Scientist: What is the target, and where does the binder sit?

Colleague: It is a DNA-binding protein from Verrucomicrobiota, or possibly one domain of it. The site spans a helix, strands and loops, with a largely hydrophobic surface bordered by charged residues. A 67-residue minibinder lays two helices against it. All structures and binding outcomes here are computed, not measured.

Scientist: The target sequence is: MPLAVAQEHEHGKEDLSASAEKSVSGEVVDMMCYVDHNAMGEKHGQSCGAKCIRSGGPVGIVSDGKAYLVVGEHKPINDQLADYCGKTITVKGKMAERGGMAMIENAEIVKK

The starting binder, our current lead, is: SSFGSSMSLAELRRYFMYLTQRLAEVLWRAKKAADDDPEEHERLLREAEELMREIEEVIRAIQAANA

Would I59V in the binder make a stronger or a weaker candidate?

Colleague: Neither; it is predicted to be about equivalent. I59, on the binder's second helix, rests against target V35 and M101. The shorter valine keeps only V35, while binder L23 and E56 gain contacts with target V71 and G100, respectively. Those may offset the loss. I59 stays.

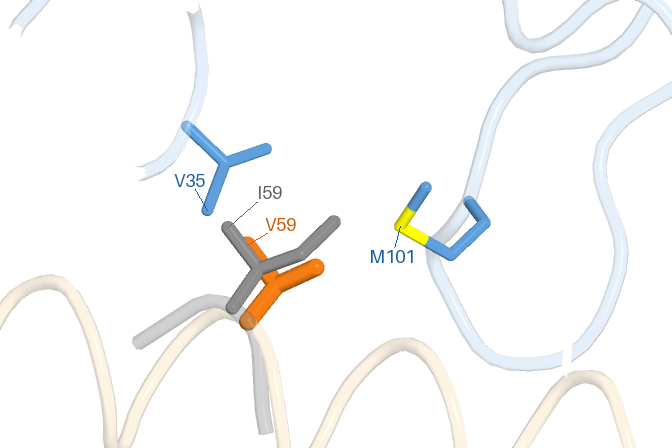
I59V beside target V35 and M101, with the old side chain gray, the new one orange and target residues blue. Dashes in these pictures mark polar contacts in a single prediction; the text goes by what most predictions agree on, which may be fewer bonds.

Scientist: Is Q63F good or bad news for binding?

Colleague: Bad news: predicted binding suffers greatly. Q63, near the end of the second helix, leans on target V35, and with phenylalanine the binder cannot be placed reliably. A hydrophobic neighbor might seem to suit the ring, but there may be too little room.

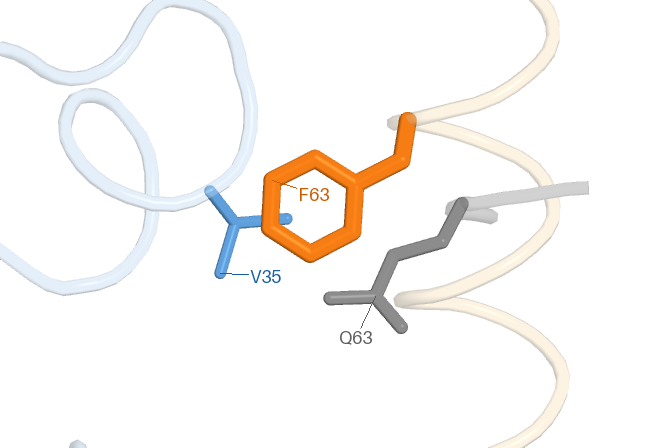
Q63F beside target V35.

Scientist: How do F16V and W28N together affect the hold on the target?

Colleague: The modelled hold is much reduced. On the first helix, F16 nestles among target M31, M32 and P58, while W28 only grazes target E73. The variant has no dependable pose. Losing aromatic surface is a plausible cause, but this step cannot separate the substitutions.

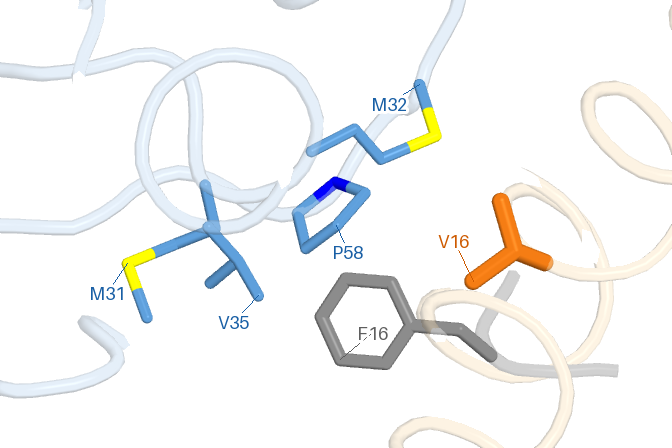
F16V among target M31, M32, V35 and P58.

Scientist: Can R13A with L23F be regarded as beneficial?

Colleague: No, the pair is predicted to be highly detrimental. On the first helix, R13 lies against target M32 and forms a salt bridge with D36, while L23 brushes target L69, V71 and M103. No trustworthy arrangement remains. The lost arginine contacts, crowding by phenylalanine, or both could be responsible.

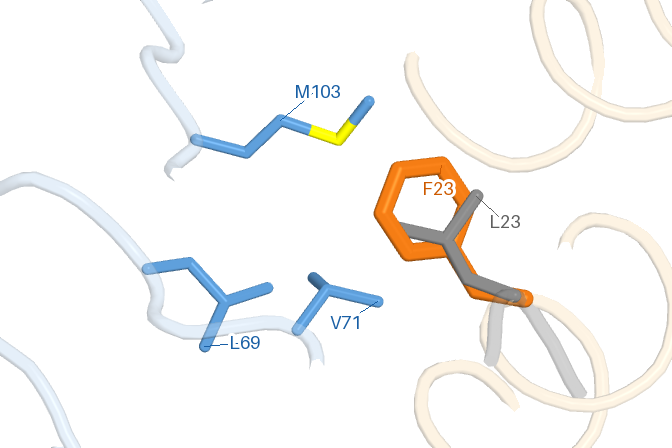
L23F laid onto the earlier design's pose, with target L69, V71 and M103.

Scientist: What's the binding outcome of R13Q with K31R?

Colleague: No meaningful shift is predicted, so neither is kept. Glutamine still lies against target M32 and replaces the salt bridge to D36 with a hydrogen bond, suggesting that a neutral polar partner can suffice. Binder K31 skims target N106, and arginine adds only glancing contacts with E73 and H74.

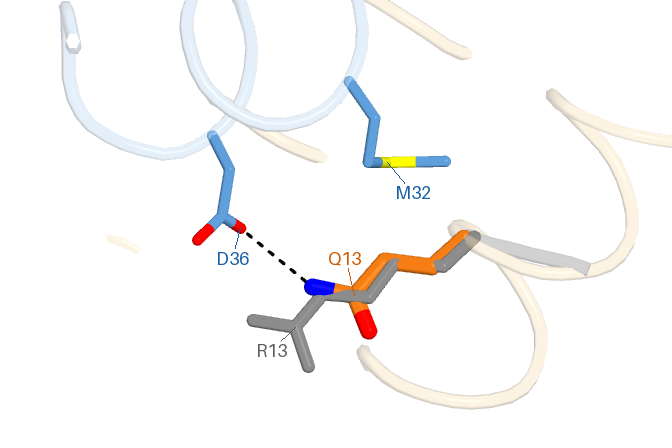
R13Q beside target M32 and D36.

Scientist: Does Q21H leave the target bound more firmly than the current lead does?

Colleague: No, about as firmly in the prediction. Q21, on the first helix, has no consistent target contact. Histidine makes a hydrogen bond to the backbone of target G56, which may do little more than replace a bond to water. Q21 stays.

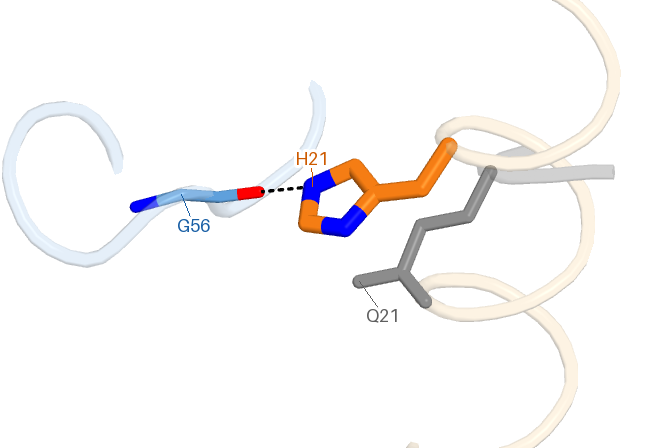
Q21H beside target G56.

Scientist: Would F16V with M52T be a stronger or a weaker candidate?

Colleague: Much weaker, by the prediction. This step removes the ring against target M31, M32 and P58 and shortens M52, which reaches from the second helix to target R98 and M103. The binder's placement becomes uncertain, and threonine's own effect cannot be read from the pair.

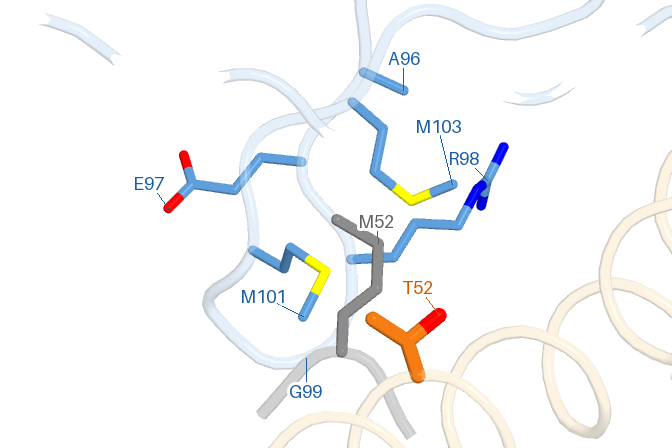
M52T near target R98, M101 and M103.

Scientist: Is M17L good or bad news?

Colleague: Neutral news for predicted binding, so M17 stays. From the first helix, methionine lies across target M32, G57 and P58, whereas branched leucine only skims these and G56. Binder L23 gains target V71, and binder I55 loses target M101. Close packing at position 17 seems dispensable, or is compensated.

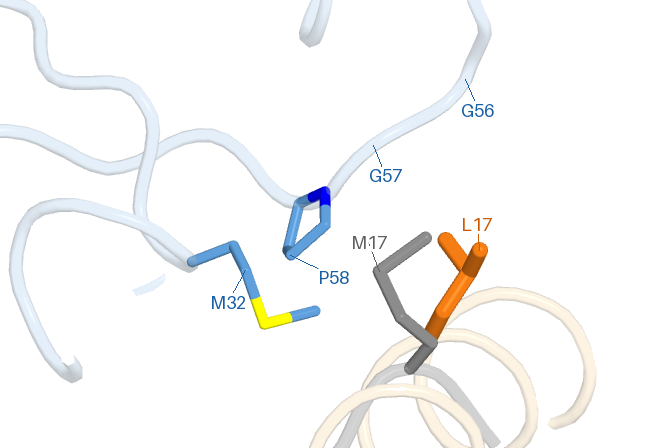
M17L near target M32, G56, G57 and P58.

Scientist: Does I55M change how well the binder holds on?

Colleague: The computed hold is essentially unaffected. I55, on the second helix, touches target M101, and the longer methionine also reaches L69. Either hydrophobic side chain appears to suit this patch, and I55 stays.

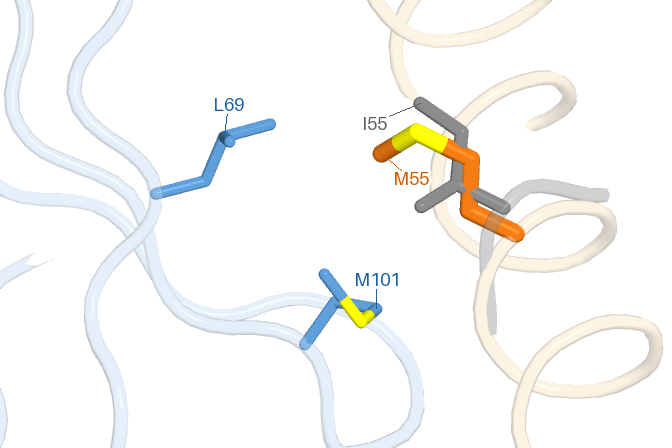
I55M beside target L69 and M101.

Scientist: Can F16V alone be regarded as beneficial?

Colleague: No, it is severely detrimental to predicted binding. Without the ring against target M31, M32 and P58, no reliable pose emerges. Methionine and proline pack well against aromatic faces, and valine probably cannot span the gap. This substitution could alone account for both earlier losses involving it, though that does not clear W28N or M52T.

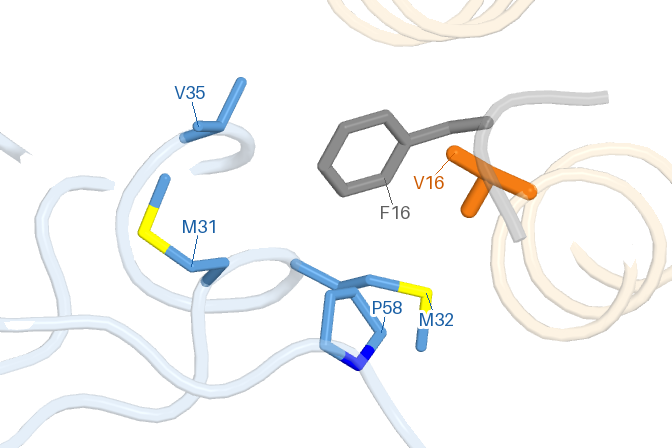
F16V among target M31, M32, V35 and P58.

Scientist: What's the outcome of R13Y with I59T?

Colleague: A large reduction in predicted binding, with no dependable pose. Tyrosine removes the charge paired with target D36, and threonine brings a hydroxyl to the position facing target V35 and M101. Glutamine and valine were tolerated at these respective positions, so ring bulk or misplaced polarity is a likelier cause than lost charge or length alone.

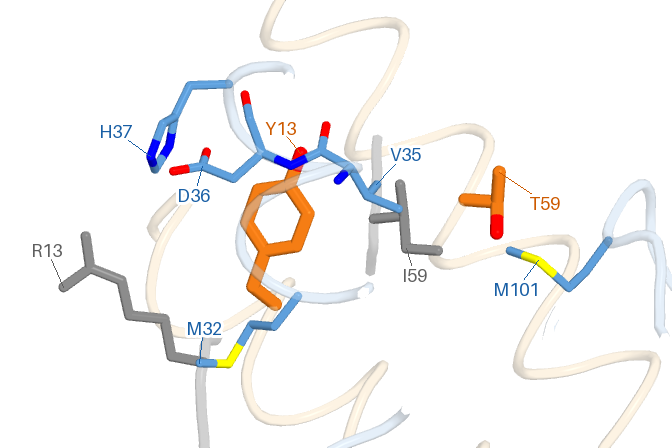
R13Y and I59T near target M32, V35, D36 and M101.

Scientist: Does N66G leave the target bound more or less firmly?

Colleague: Less firmly, as modelled. N66, at the tip of the second helix, hydrogen-bonds to both the side chain and backbone of target D36. Glycine makes no lasting contact. Losing those bonds probably explains the drop, though glycine may also fray the helix.

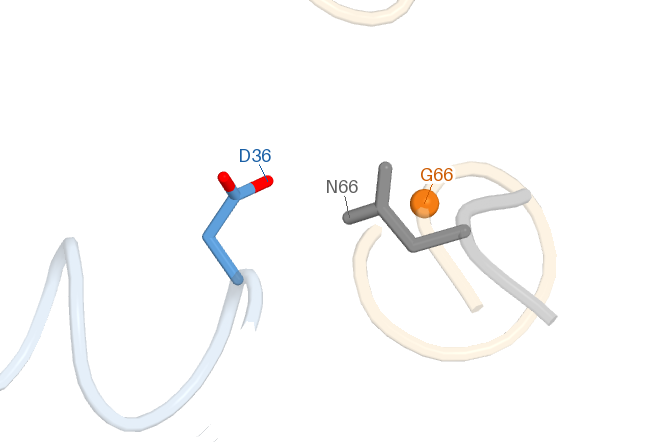
N66G beside target D36.

Scientist: Would F16Y be a stronger or a weaker candidate?

Colleague: It is predicted to be far weaker. Tyrosine adds just a hydroxyl to the ring lodged among target M31, M32 and P58, yet the binder no longer settles into a credible position. That hydrophobic pocket may offer the hydroxyl neither space nor a bonding partner.

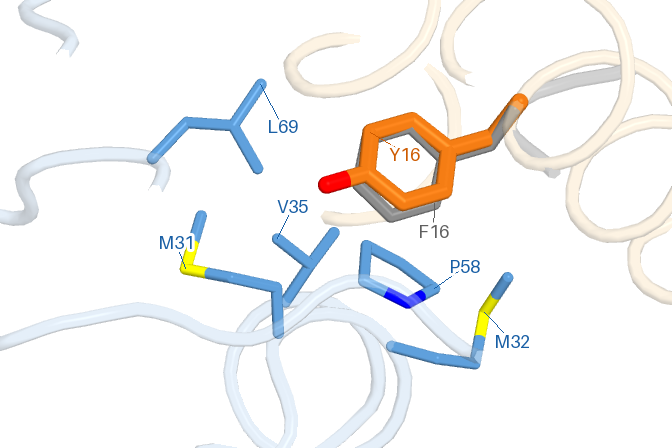
F16Y laid onto the earlier design's pose, with target M31, M32, V35, P58 and L69.

Scientist: Is M52G good or bad news?

Colleague: Good news: predicted binding rises greatly, and this becomes the current lead. Methionine presses on target R98 and M103, while glycine scarcely meets R98, G99 and M101. Elsewhere, binder F16 gains target V35, L23 gains target M103, and L27 gains target R98. Glycine usually costs helix stability, but removing the side chain here may let the first helix seat more closely.

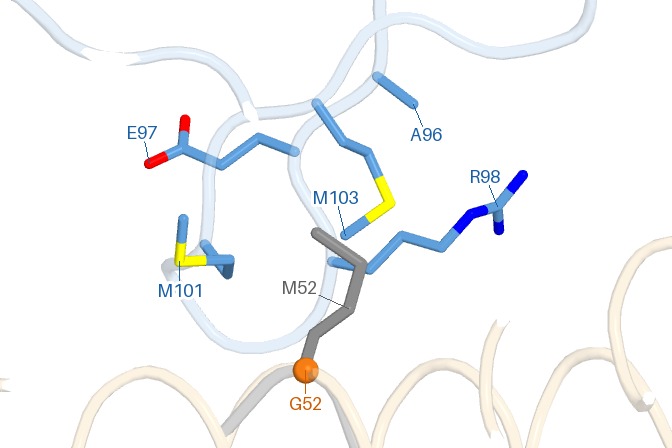
M52G near target R98, M101 and M103.

Scientist: With G52 in place, how do I59L and I62L affect the hold?

Colleague: The expected hold is sharply reduced. L59 still meets target V35 and M101, but position 62 moves from target V35 to M32. New contacts form with target G56, K75 and L69, while binder F16 loses target M31 and V35, and L27 loses target R98. Different branching may shift the binder's seating, though neither substitution can be singled out. Both isoleucines stay.

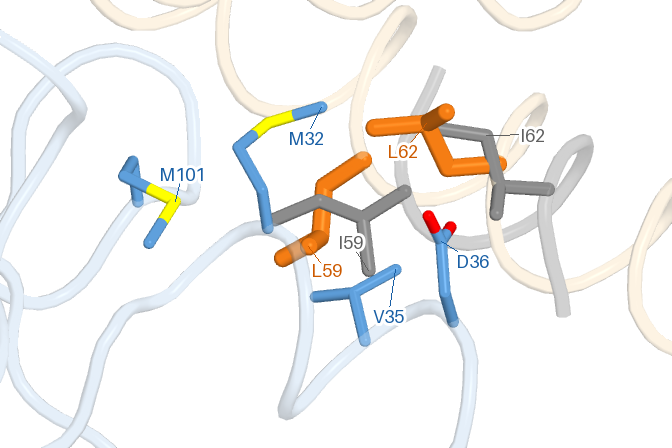
I59L and I62L near target M32, V35, D36 and M101.

Scientist: Can K32D with Q63R be regarded as beneficial?

Colleague: Yes, the pair improves predicted binding and joins M52G in the current lead. K32 has no regular target contact, and aspartate just brushes target H74. Q63 by now only grazes target V35, whereas arginine hydrogen-bonds to its backbone, something phenylalanine's side chain cannot do. Binder A24 and W28 take over target V71 from L27, and K31 gains target H74. The new bond and the repacking may both help, but neither substitution is isolated.

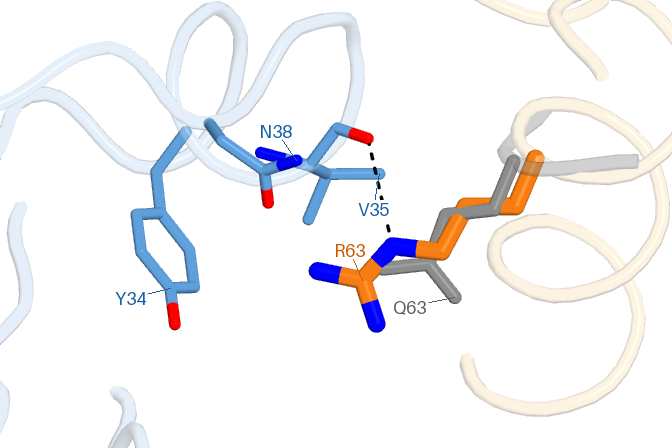
Q63R near target Y34, V35 and N38.

Scientist: What's the binding outcome of K31R on this lead?

Colleague: No meaningful computed shift. K31, on the first helix, lies along target E73 and H74 and forms a salt bridge with E73. Arginine keeps the packing without the bridge, so that charge pair seems to add little. K31 stays.

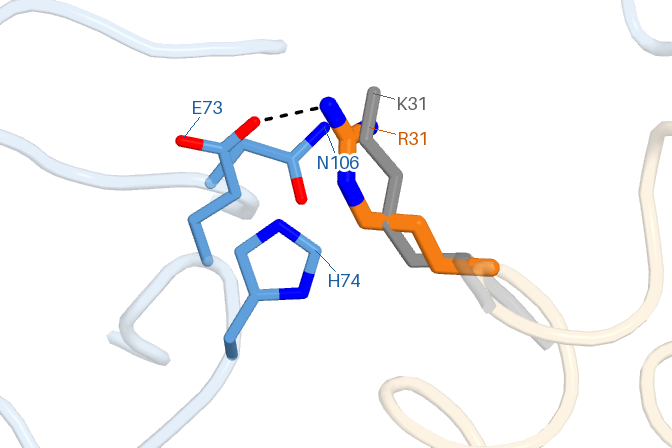
K31R near target E73, H74 and N106.

Scientist: Does E49D leave the target bound more firmly than the current lead does?

Colleague: No, about as firmly by prediction. In this lead, E49 on the second helix rests against target R98, pairs with its charge and hydrogen-bonds to the backbone of G99. The shorter aspartate retains only the salt bridge, suggesting that the other contacts are dispensable. E49 stays.

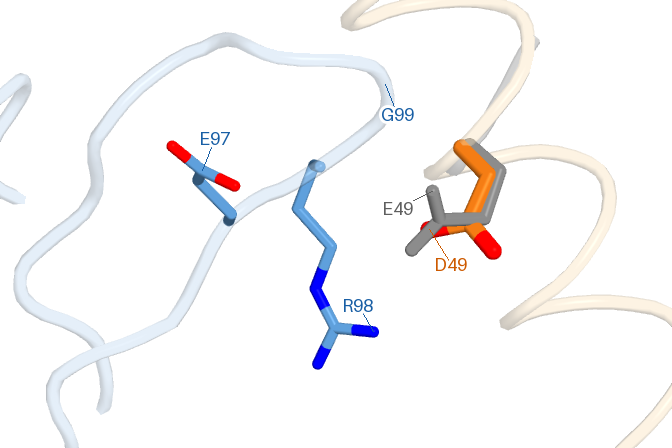
E49D near target E97, R98 and G99.

Scientist: Which design comes out best overall?

Colleague: The one carrying K32D, M52G and Q63R. It has a confidently modelled interface and is predicted to bind far better than the start. Its sequence is: SSFGSSMSLAELRRYFMYLTQRLAEVLWRAKDAADDDPEEHERLLREAEELGREIEEVIRAIRAANA

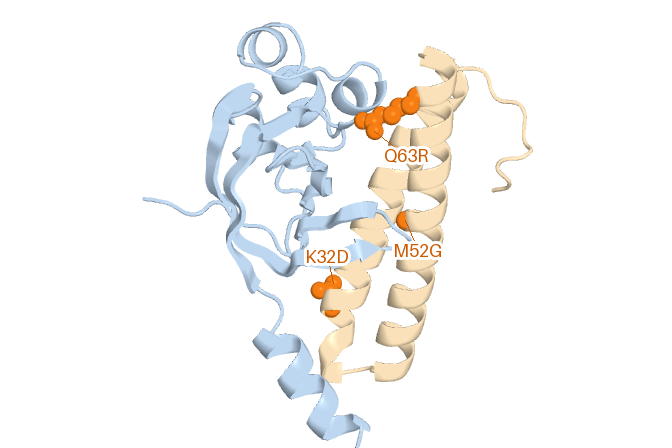
The final complex, with the target pale blue, the binder pale orange and the substitutions K32D, M52G and Q63R as orange spheres.

Scientist: So what does this target want from a binder?

Colleague: The predictions favor a closely fitted hydrophobic center. That means phenylalanine at binder position 16 against target M31, M32, V35 and P58, and nonpolar side chains at 55, 59 and 62 over target M101 and V35. Isoleucine suits all three, with methionine at 55 or valine at 59 tolerated in the starting design. Glycine is favored over methionine at 52, apparently to leave room. In the best design, binder L23 meets target M103, while A24 and W28 cover target V71.

Around that center, they favor hydrogen-bond donors at binder 13 and 66 for target D36, and arginine at 63, reaching the backbone of target V35, together with aspartate at 32. Either acidic residue serves at 49, and either lysine or arginine at 31.

They argue against valine or tyrosine at 16, phenylalanine at 63 and glycine at 66. The combinations to avoid are R13A with L23F, R13Y with I59T, and I59L with I62L.